# Side-chain edits to a minibinder against a Chloroflexota cytochrome c

The starting design was a helical minibinder of 72 residues, set with its first two helices against cytochrome c from a Chloroflexota bacterium. All structures and binding effects described here were computational predictions, not measurements.

Target sequence: MRRLVFWLALLGIALAACATNNTNSLPTDYASLAPPPGILDSPDAIAQGRVLFLQDCAACHGVRGDGRGKMRATFGPPPANFTDPVLRVQRTPQYLFWRISEGGRVEPFRAQGSIMPAWKYQLSEAERWQLVAFLRTLAP

Starting binder sequence: SEEEREELAIKVLTKAFLAQNAAIEHGGPPEDYRLFRRIHREVALYEDEIPLDDFEEMLDIAEAYLDEMASQ

In silico complex, binder last:
């Protein structure tokens, strides 16, 4: 009758949903962002993104986004080449939005000597998504 | 003189970009980084239309700002 009490002593259940932060650089807050509906394919957003890119980005990244602007060289990692189709899969809309927002002011880019500004202080959230929409058109 | 213009343009673009970053990192008023963003944009878009004396003035403004920030 009382012999089976012995059977119950053990067994914690280990279960943990690990955090799905599977990019070493991309913070969870940015990874979970959704662009405004339709903005990434909006012709008006792409056109506005191009204007912003030519004004603020092209001196480093080149007017074609190929990383070959006049200022491209001296202060750390070379400017990204947005025309490289190999990199398109690695540069999700959330990754691009993060890079524009924080620039070279976050690791690992700060340690590499990046001088890219944190554009979140000067560009609205909508303007940063307009840039993302434009940048996506540069890779085939 | 076209070479002189290009050299000055690159210097101004570089210094205005650095001044923009310094203004943000030192917590300066928004007017500071907006000024250097505007200088950067003007040179980036309209280099061929800017008198050489204006490049020198833009360069002096950006360098003075950077020297001020470095002394803090």
């Amino acid at each position: 009758m009382r012999r089976l009490v012995f059977w119950l002593a053990l067994l914690g259940i280990a279960l943990a949903a690990c955090a799905t932060n599977n990019t070493n650089s991309l913070p969870t807050d940015y990874a979970s962002l959704a662009p405004p509906p339709g903005i990434l394919d909006s012709p008006d957003a792409i056109a506005q993104g191009r204007v912003l890119f030519l004004q603020d980005c092209a001196a480093c990244h080149g007017v074609r986004g190929d990383g070959r602007g006049k200022m491209r060289a001296t202060f750390g990692p070379p400017p990204a080449n947005f025309t490289d189709p190999v990199l398109r899969v690695q540069r999700t809309p959330q990754y691009l939005f993060w890079r524009i927002s924080e620039g070279g002011r976050v690791e690992p880019f700060r340690a590499q000597g990046s001088i890219m500004p944190a554009w979140k202080y000067q560009l609205s959230e909508a303007e940063r998504w307009q840039l993302v929409a434009f940048l996506r058109t540069l890779a085939p | 003189s076209e070479e002189e213009r290009e050299e000055l343009a690159i210097k101004v673009l570089t210094k205005a970009f650095l001044a923009q970053n310094a203004a943000i990192e030192h917590g300066g008023p928004p007017e500071d980084y907006r000024l250097f963003r505007r200088i950067h944009r003007e040179v980036a878009l309209y280099e061929d239309e800017i008198p050489l004396d204006d490049f020198e003035e833009m360069l002096d403004i950006a360098e003075a700002y950077l020297d001020e920030m470095a002394s803090q």

Along the binder's first helix, Ile10, Leu13, Thr14 and Phe17 covered a largely nonpolar target surface that included Ala59, Met71, Phe75, Pro117 and the stalk of Lys70. Further on, Gln20, Asn21, Ile24 and Glu25 met the target's Gln122, Ile115, Tyr121 and Arg105, respectively. The second helix placed Tyr33 beside the target's Tyr121, and Arg37 and Arg41 against its Asp56. Each variant was built on, and compared with, the best design so far, termed the incumbent.

## 1. R41E

In this binder, R41E reduced predicted binding. Arg41, on the second helix, had formed a salt bridge with the target's Asp56 and a hydrogen bond with its Gln55. Glutamate touched both residues but made neither bond, and it brought a like charge close to Asp56. The lost bonds probably accounted for the decline, and the starting design remained the incumbent.

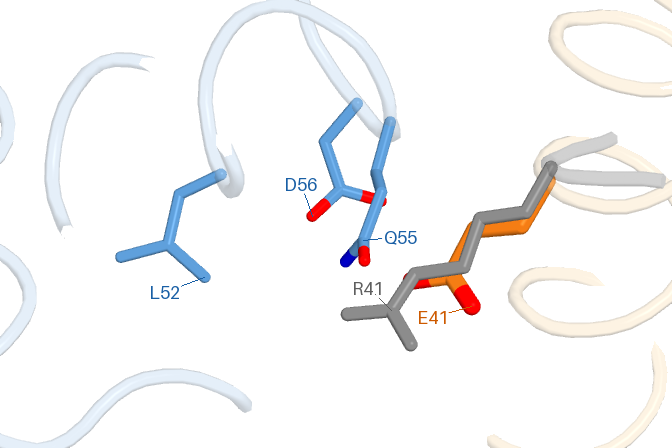
R41E beside the target's Leu52, Gln55 and Asp56, with the old side chain in gray, the new one in orange and target residues in blue. Here and below, any dashes link polar atoms that lie close in one sampled model; only those that persist from model to model count as bonds in the text.

## 2. N21V

When N21V was modeled, the complex was destabilized. Asn21, on the first helix, had hydrogen-bonded to the backbone of the target's Ile115. Valine has no polar side-chain atoms and instead rested against the target's Pro117. Nonpolar contact was apparently a poor substitute for the bond, and the edit was dropped.

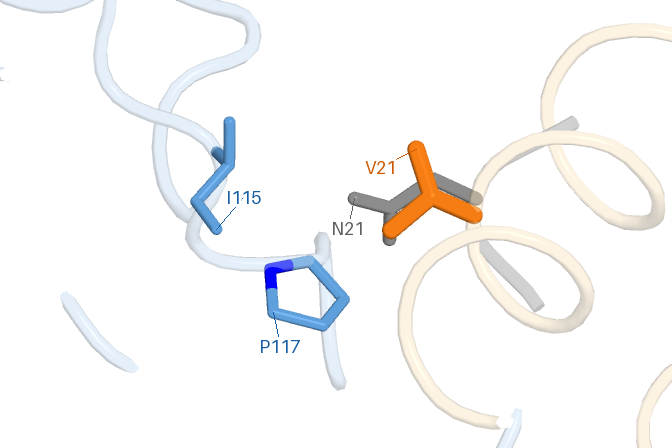
N21V with the target's Ile115 and Pro117.

## 3. Y33R

Y33R was predicted to be favorable for binding, and the variant became the incumbent. Like the tyrosine, Arg33 hydrogen-bonded to the backbone of the target's Tyr121 and lay against its Gln122, and it added a backbone hydrogen bond with Gln122. A long, flexible side chain may have fitted this site more easily than a rigid ring.

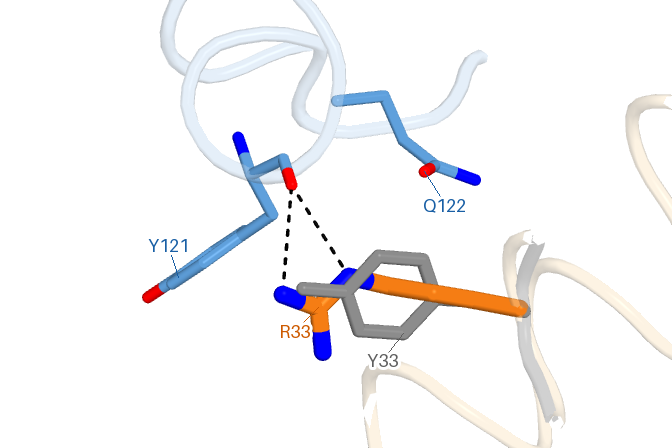
Y33R with the target's Tyr121 and Gln122.

## 4. E25D+D67A

Together, E25D+D67A boosted predicted binding, and both edits were carried forward. The shorter Asp25 preserved the salt bridge to the target's Arg105, while position 67, on the third helix, had no steady target contact before or after. The binder's Phe17 and Leu18 gained contacts with the target's Trp119 and Ile115, respectively. Neither edit was tested alone, so the credit could not be assigned.

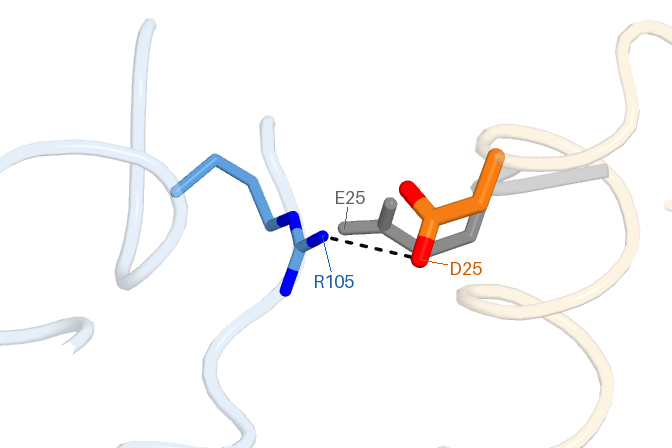
E25D with the target's Arg105.

## 5. L13F

When L13F was modeled, the stability of the complex was essentially unaffected. Leu13 had lain against the target's Ala59 and Met71, and phenylalanine also reached Cys60. However, the binder's neighboring Phe17 lost touch with the target's Met71 and Trp119. The larger ring seemed to redistribute contact without improving it, and leucine was retained.

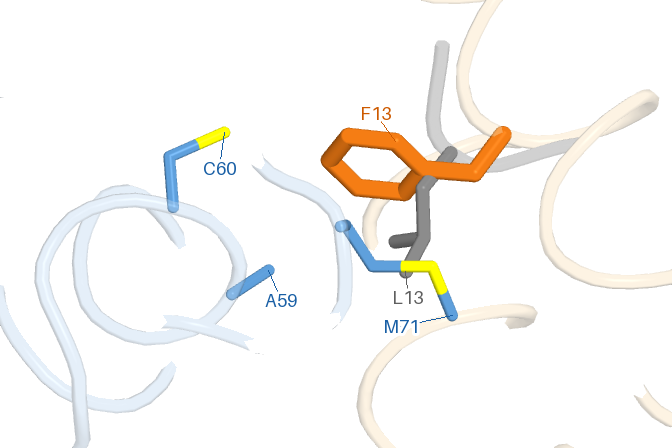
L13F with the target's Ala59, Cys60 and Met71.

## 6. Q20E

Q20E was predicted to be strongly unfavorable for binding and was discarded. Gln20 had hydrogen-bonded to the target's Gln122, whereas glutamate made no steady contact. The whole binder shifted, and its Ile10, Leu13 and Phe17 lost their respective contacts with the target's Lys70, Ala59 and Met71. A carboxylate is costly to strip of water, which may have made it a poor replacement for a neutral amide within the interface.

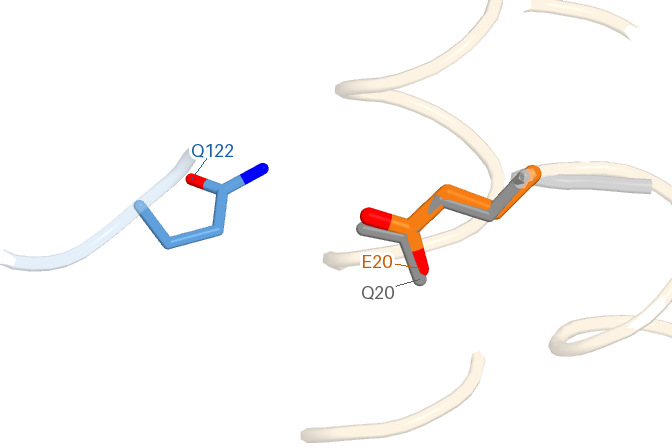
Q20E with the target's Gln122, the old binder laid onto the new pose.

## 7. R33M

In this binder, R33M left predicted binding about the same. Methionine gave up the arginine's hydrogen bonds but nestled against the target's Tyr121 and Gln122, and the binder's Asp25 gained a salt bridge to the target's Arg110. Arginine was kept, although neither its charge nor its hydrogen bonds appeared essential.

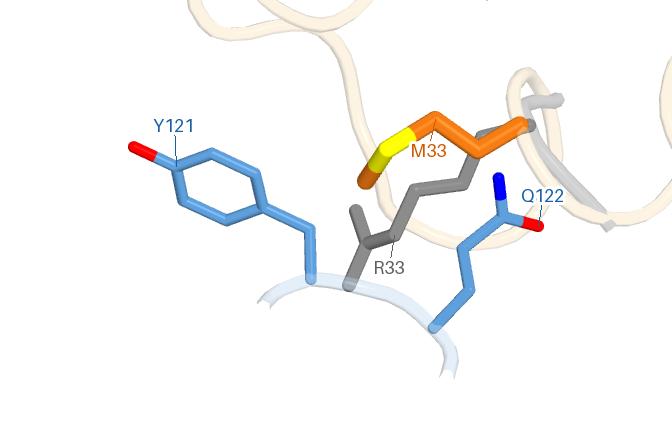
R33M with the target's Tyr121 and Gln122.

## 8. R33E

When R33E was modeled, the complex was severely destabilized, and the edit was rejected. The binder could no longer be placed reliably, so no new contacts could be read. Since positive and neutral side chains had both been accommodated, the negative charge was the likely cause, perhaps through repulsion from backbone carbonyls around the target's Tyr121 and Gln122.

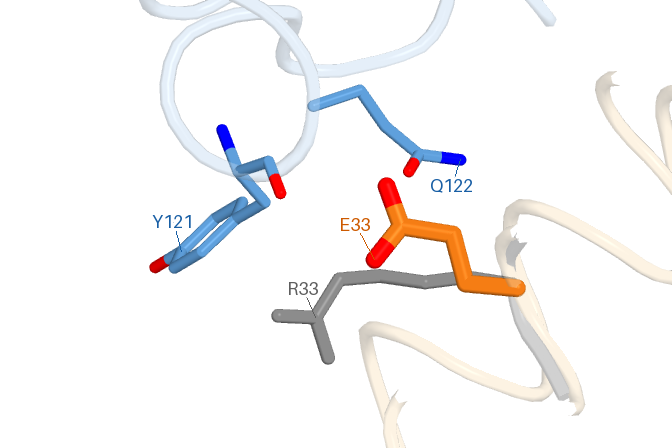
R33E with the target's Tyr121 and Gln122, the variant laid onto the earlier design's pose.

## 9. L18F

L18F was unfavorable for predicted binding and was not kept. Leu18, on the first helix, had touched the target's Ile115, and phenylalanine extended this contact to Phe75. Meanwhile, the binder's Phe17 and Arg37 both parted from the target's Trp119. The added bulk may have disturbed the seating of the helices.

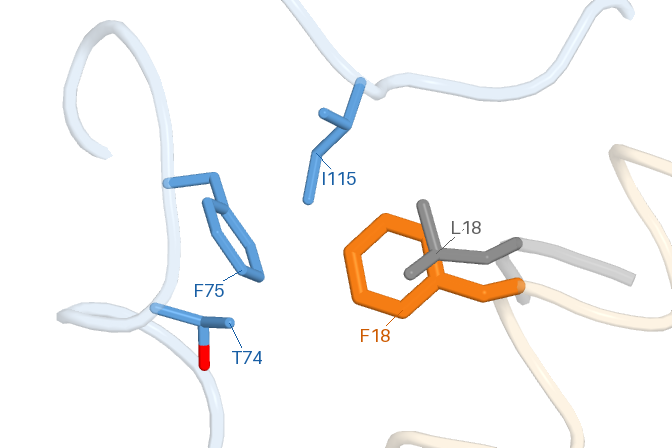
L18F with the target's Thr74, Phe75 and Ile115.

## 10. I10G

In this binder, I10G sharply reduced predicted binding, so isoleucine stayed. Ile10 had leaned on the target's Lys70, and glycine, lacking a side chain, made no steady contact. Glycine also favors helices poorly, so the edit may have both removed a contact and loosened the first helix.

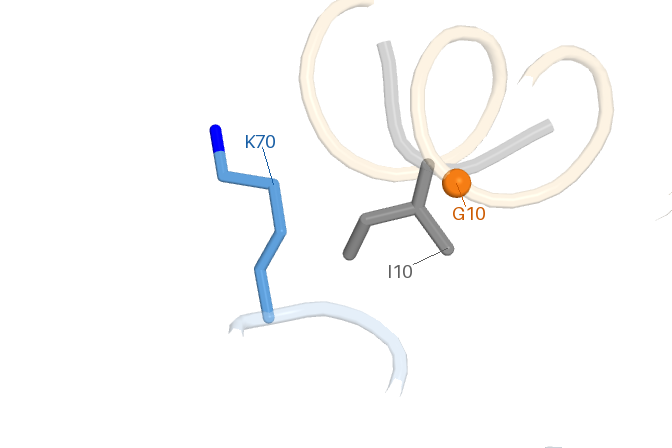
I10G with the target's Lys70.

## 11. E6K+D25H

When E6K+D25H was modeled, the complex was destabilized, and neither edit was retained. Glu6 had only grazed the target's Lys70, while Asp25 had paired with its Arg105. Neither replacement made steady contact. The broken salt bridge was a plausible cause, but a new lysine near the target's Lys70 could also have contributed.

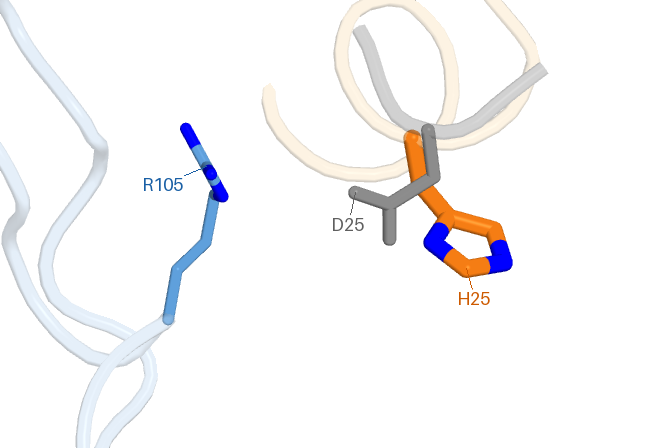
D25H with the target's Arg105.

## 12. R34M

R34M was predicted to be unfavorable for binding and was set aside. Arginine and methionine alike merely brushed the target's Gln122 from the second helix. Further along that helix, Leu45 lost contact with the target's Leu54, but this had also occurred in the neutral variants. The contacts did not explain the result.

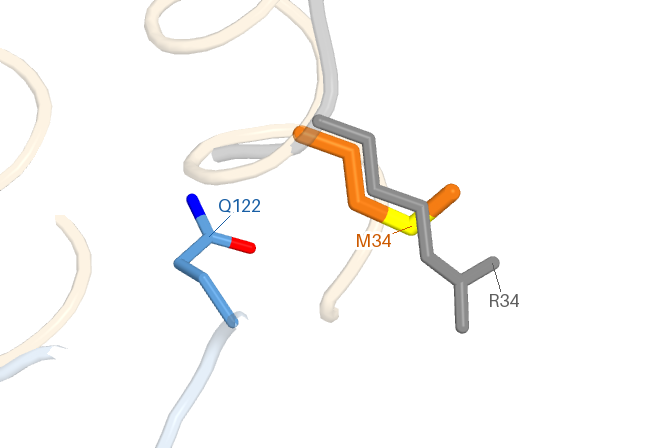
R34M with the target's Gln122.

## 13. E6P

In this binder, E6P lowered predicted binding, and the incumbent stood. The faint contact between Glu6 and the target's Lys70 disappeared. Proline cannot donate a backbone hydrogen bond and may have distorted the early part of the first helix, although the loss of an acid near Lys70 could also have mattered.

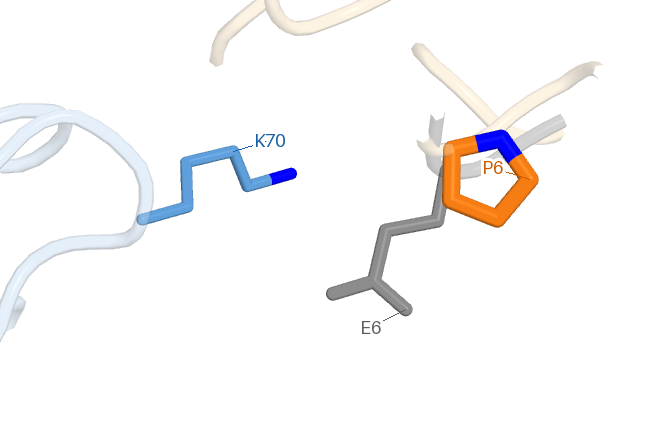
E6P with the target's Lys70.

## 14. D25K

When D25K was modeled, the complex was strongly destabilized, and aspartate was retained. The salt bridge to the target's Arg105 vanished, and lysine found no steady partner. The binder's Ile24 came against Arg105 without making up the loss. Consistent with the histidine variant, this suggested that position 25 needed an acid, and that a positive charge there was repelled.

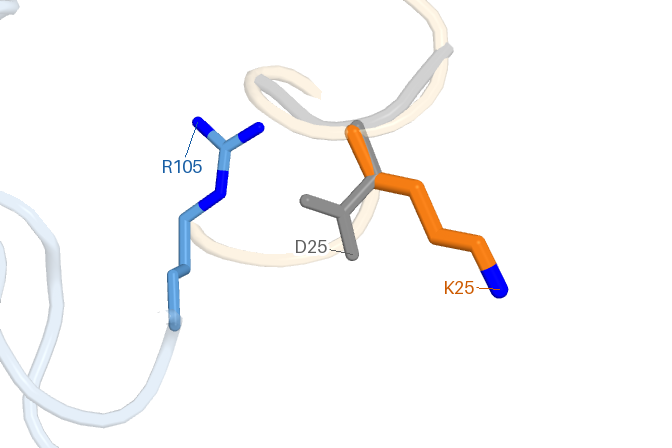
D25K with the target's Arg105.

## 15. L18Q

L18Q was favorable for predicted binding, and the variant became the incumbent. Glutamine only skimmed the target's Ile115, which leucine had contacted steadily. The binder's Phe17 also parted from the target's Ile115 and Trp119, and Gln20 lost its hydrogen bond to the target's Gln122. These losses did not explain the gain. Taken with L18F, the result hinted that this peripheral position suited a polar side chain better than a bulky nonpolar one.

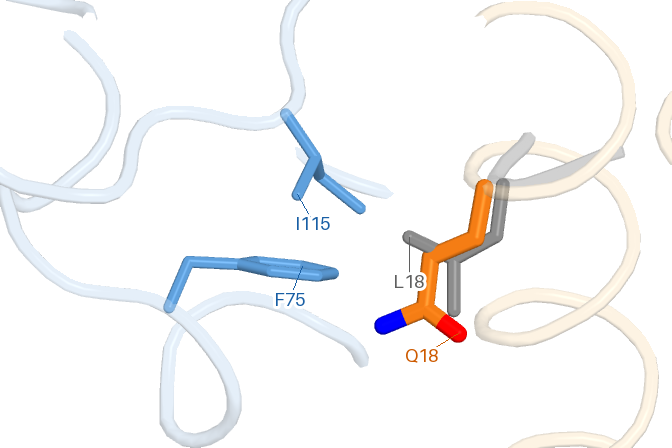
L18Q with the target's Phe75 and Ile115.

## 16. R37K

In this binder, R37K did not appreciably alter predicted binding, and arginine was kept. Lysine still lay against the target's Gln122 and hydrogen-bonded to its backbone, but it lost the salt bridge to Asp56 and the contact with Trp119. That bridge appeared dispensable, perhaps because the binder's Arg41 also paired with Asp56, or because Gln20 regained its bond to the target's Gln122.

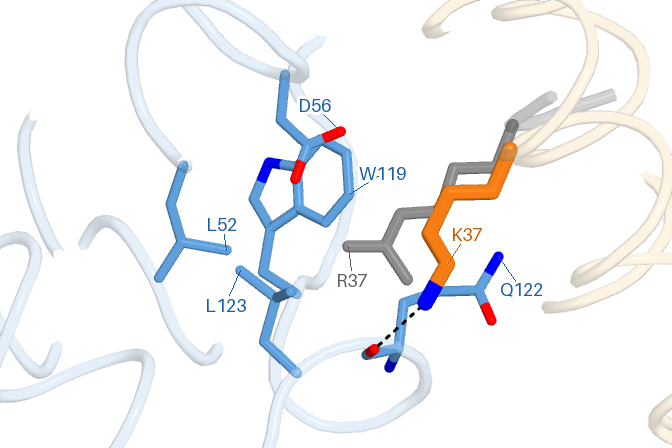
R37K with the target's Leu52, Asp56, Trp119, Gln122 and Leu123.

## 17. R41L

When R41L was modeled, the complex was greatly destabilized, and the edit was rejected. Leucine touched the target's Gln55 but could neither hydrogen-bond to it nor pair with Asp56. Glutamate had also fared poorly here, so the common cause was probably the loss of arginine's polar bonds rather than charge repulsion alone.

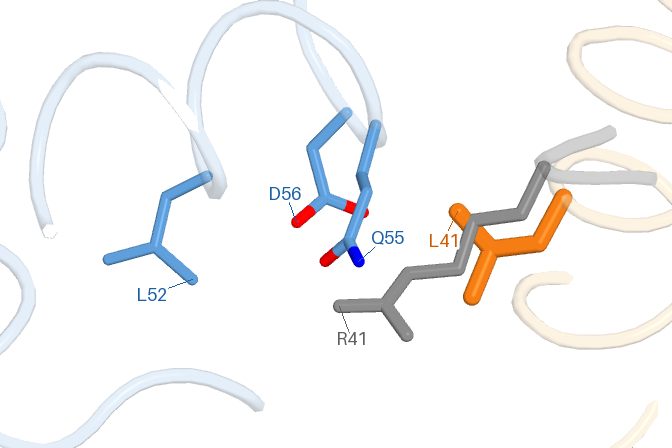
R41L with the target's Leu52, Gln55 and Asp56.

## The resulting design and the preferences of the target

The best design overall was variant 15, which carried L18Q+E25D+Y33R+D67A. It was predicted to bind far better than the starting design, and its interface was modeled with confidence.

Final binder sequence: SEEEREELAIKVLTKAFQAQNAAIDHGGPPEDRRLFRRIHREVALYEDEIPLDDFEEMLDIAEAYLAEMASQ

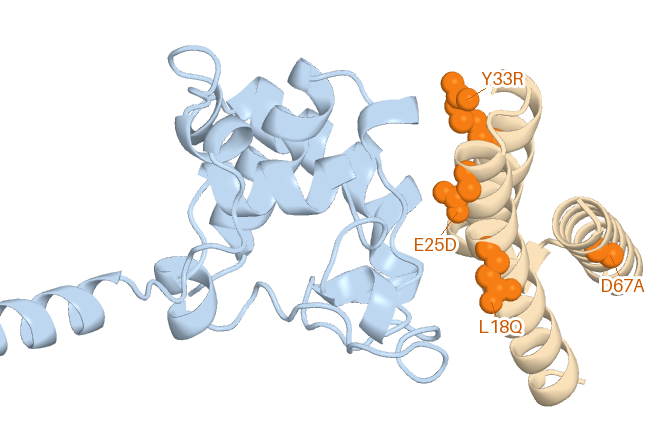
The whole final complex, with the target in pale blue, the binder in pale orange and the side chains that differ from the start as orange spheres.

On the binder's first helix, the predictions favored a nonpolar face: isoleucine at position 10 against the target's Lys70, and leucine or phenylalanine at 13 against its Ala59 and Met71. The binder's Thr14, Phe17 and Ile24 extended this face but were never varied. Beside it, the preferred side chains were neutral amides at 18, 20 and 21, the last bonding to the backbone of the target's Ile115, and an acid at 25 facing its Arg105.

On the second helix, the predictions favored arginine at 41 for the target's Gln55 and Asp56, arginine or lysine at 37 for the backbone of its Gln122, and arginine or methionine at 33. Arg34 was also worth keeping, for reasons that remained unclear.

The predictions argued against acids at binder positions 20, 33 and 41, lysine at 25, proline at 6 and glycine at 10. They also disfavored an aromatic ring at 18, and the exchange of polar bonds for nonpolar contact at 21 or 41.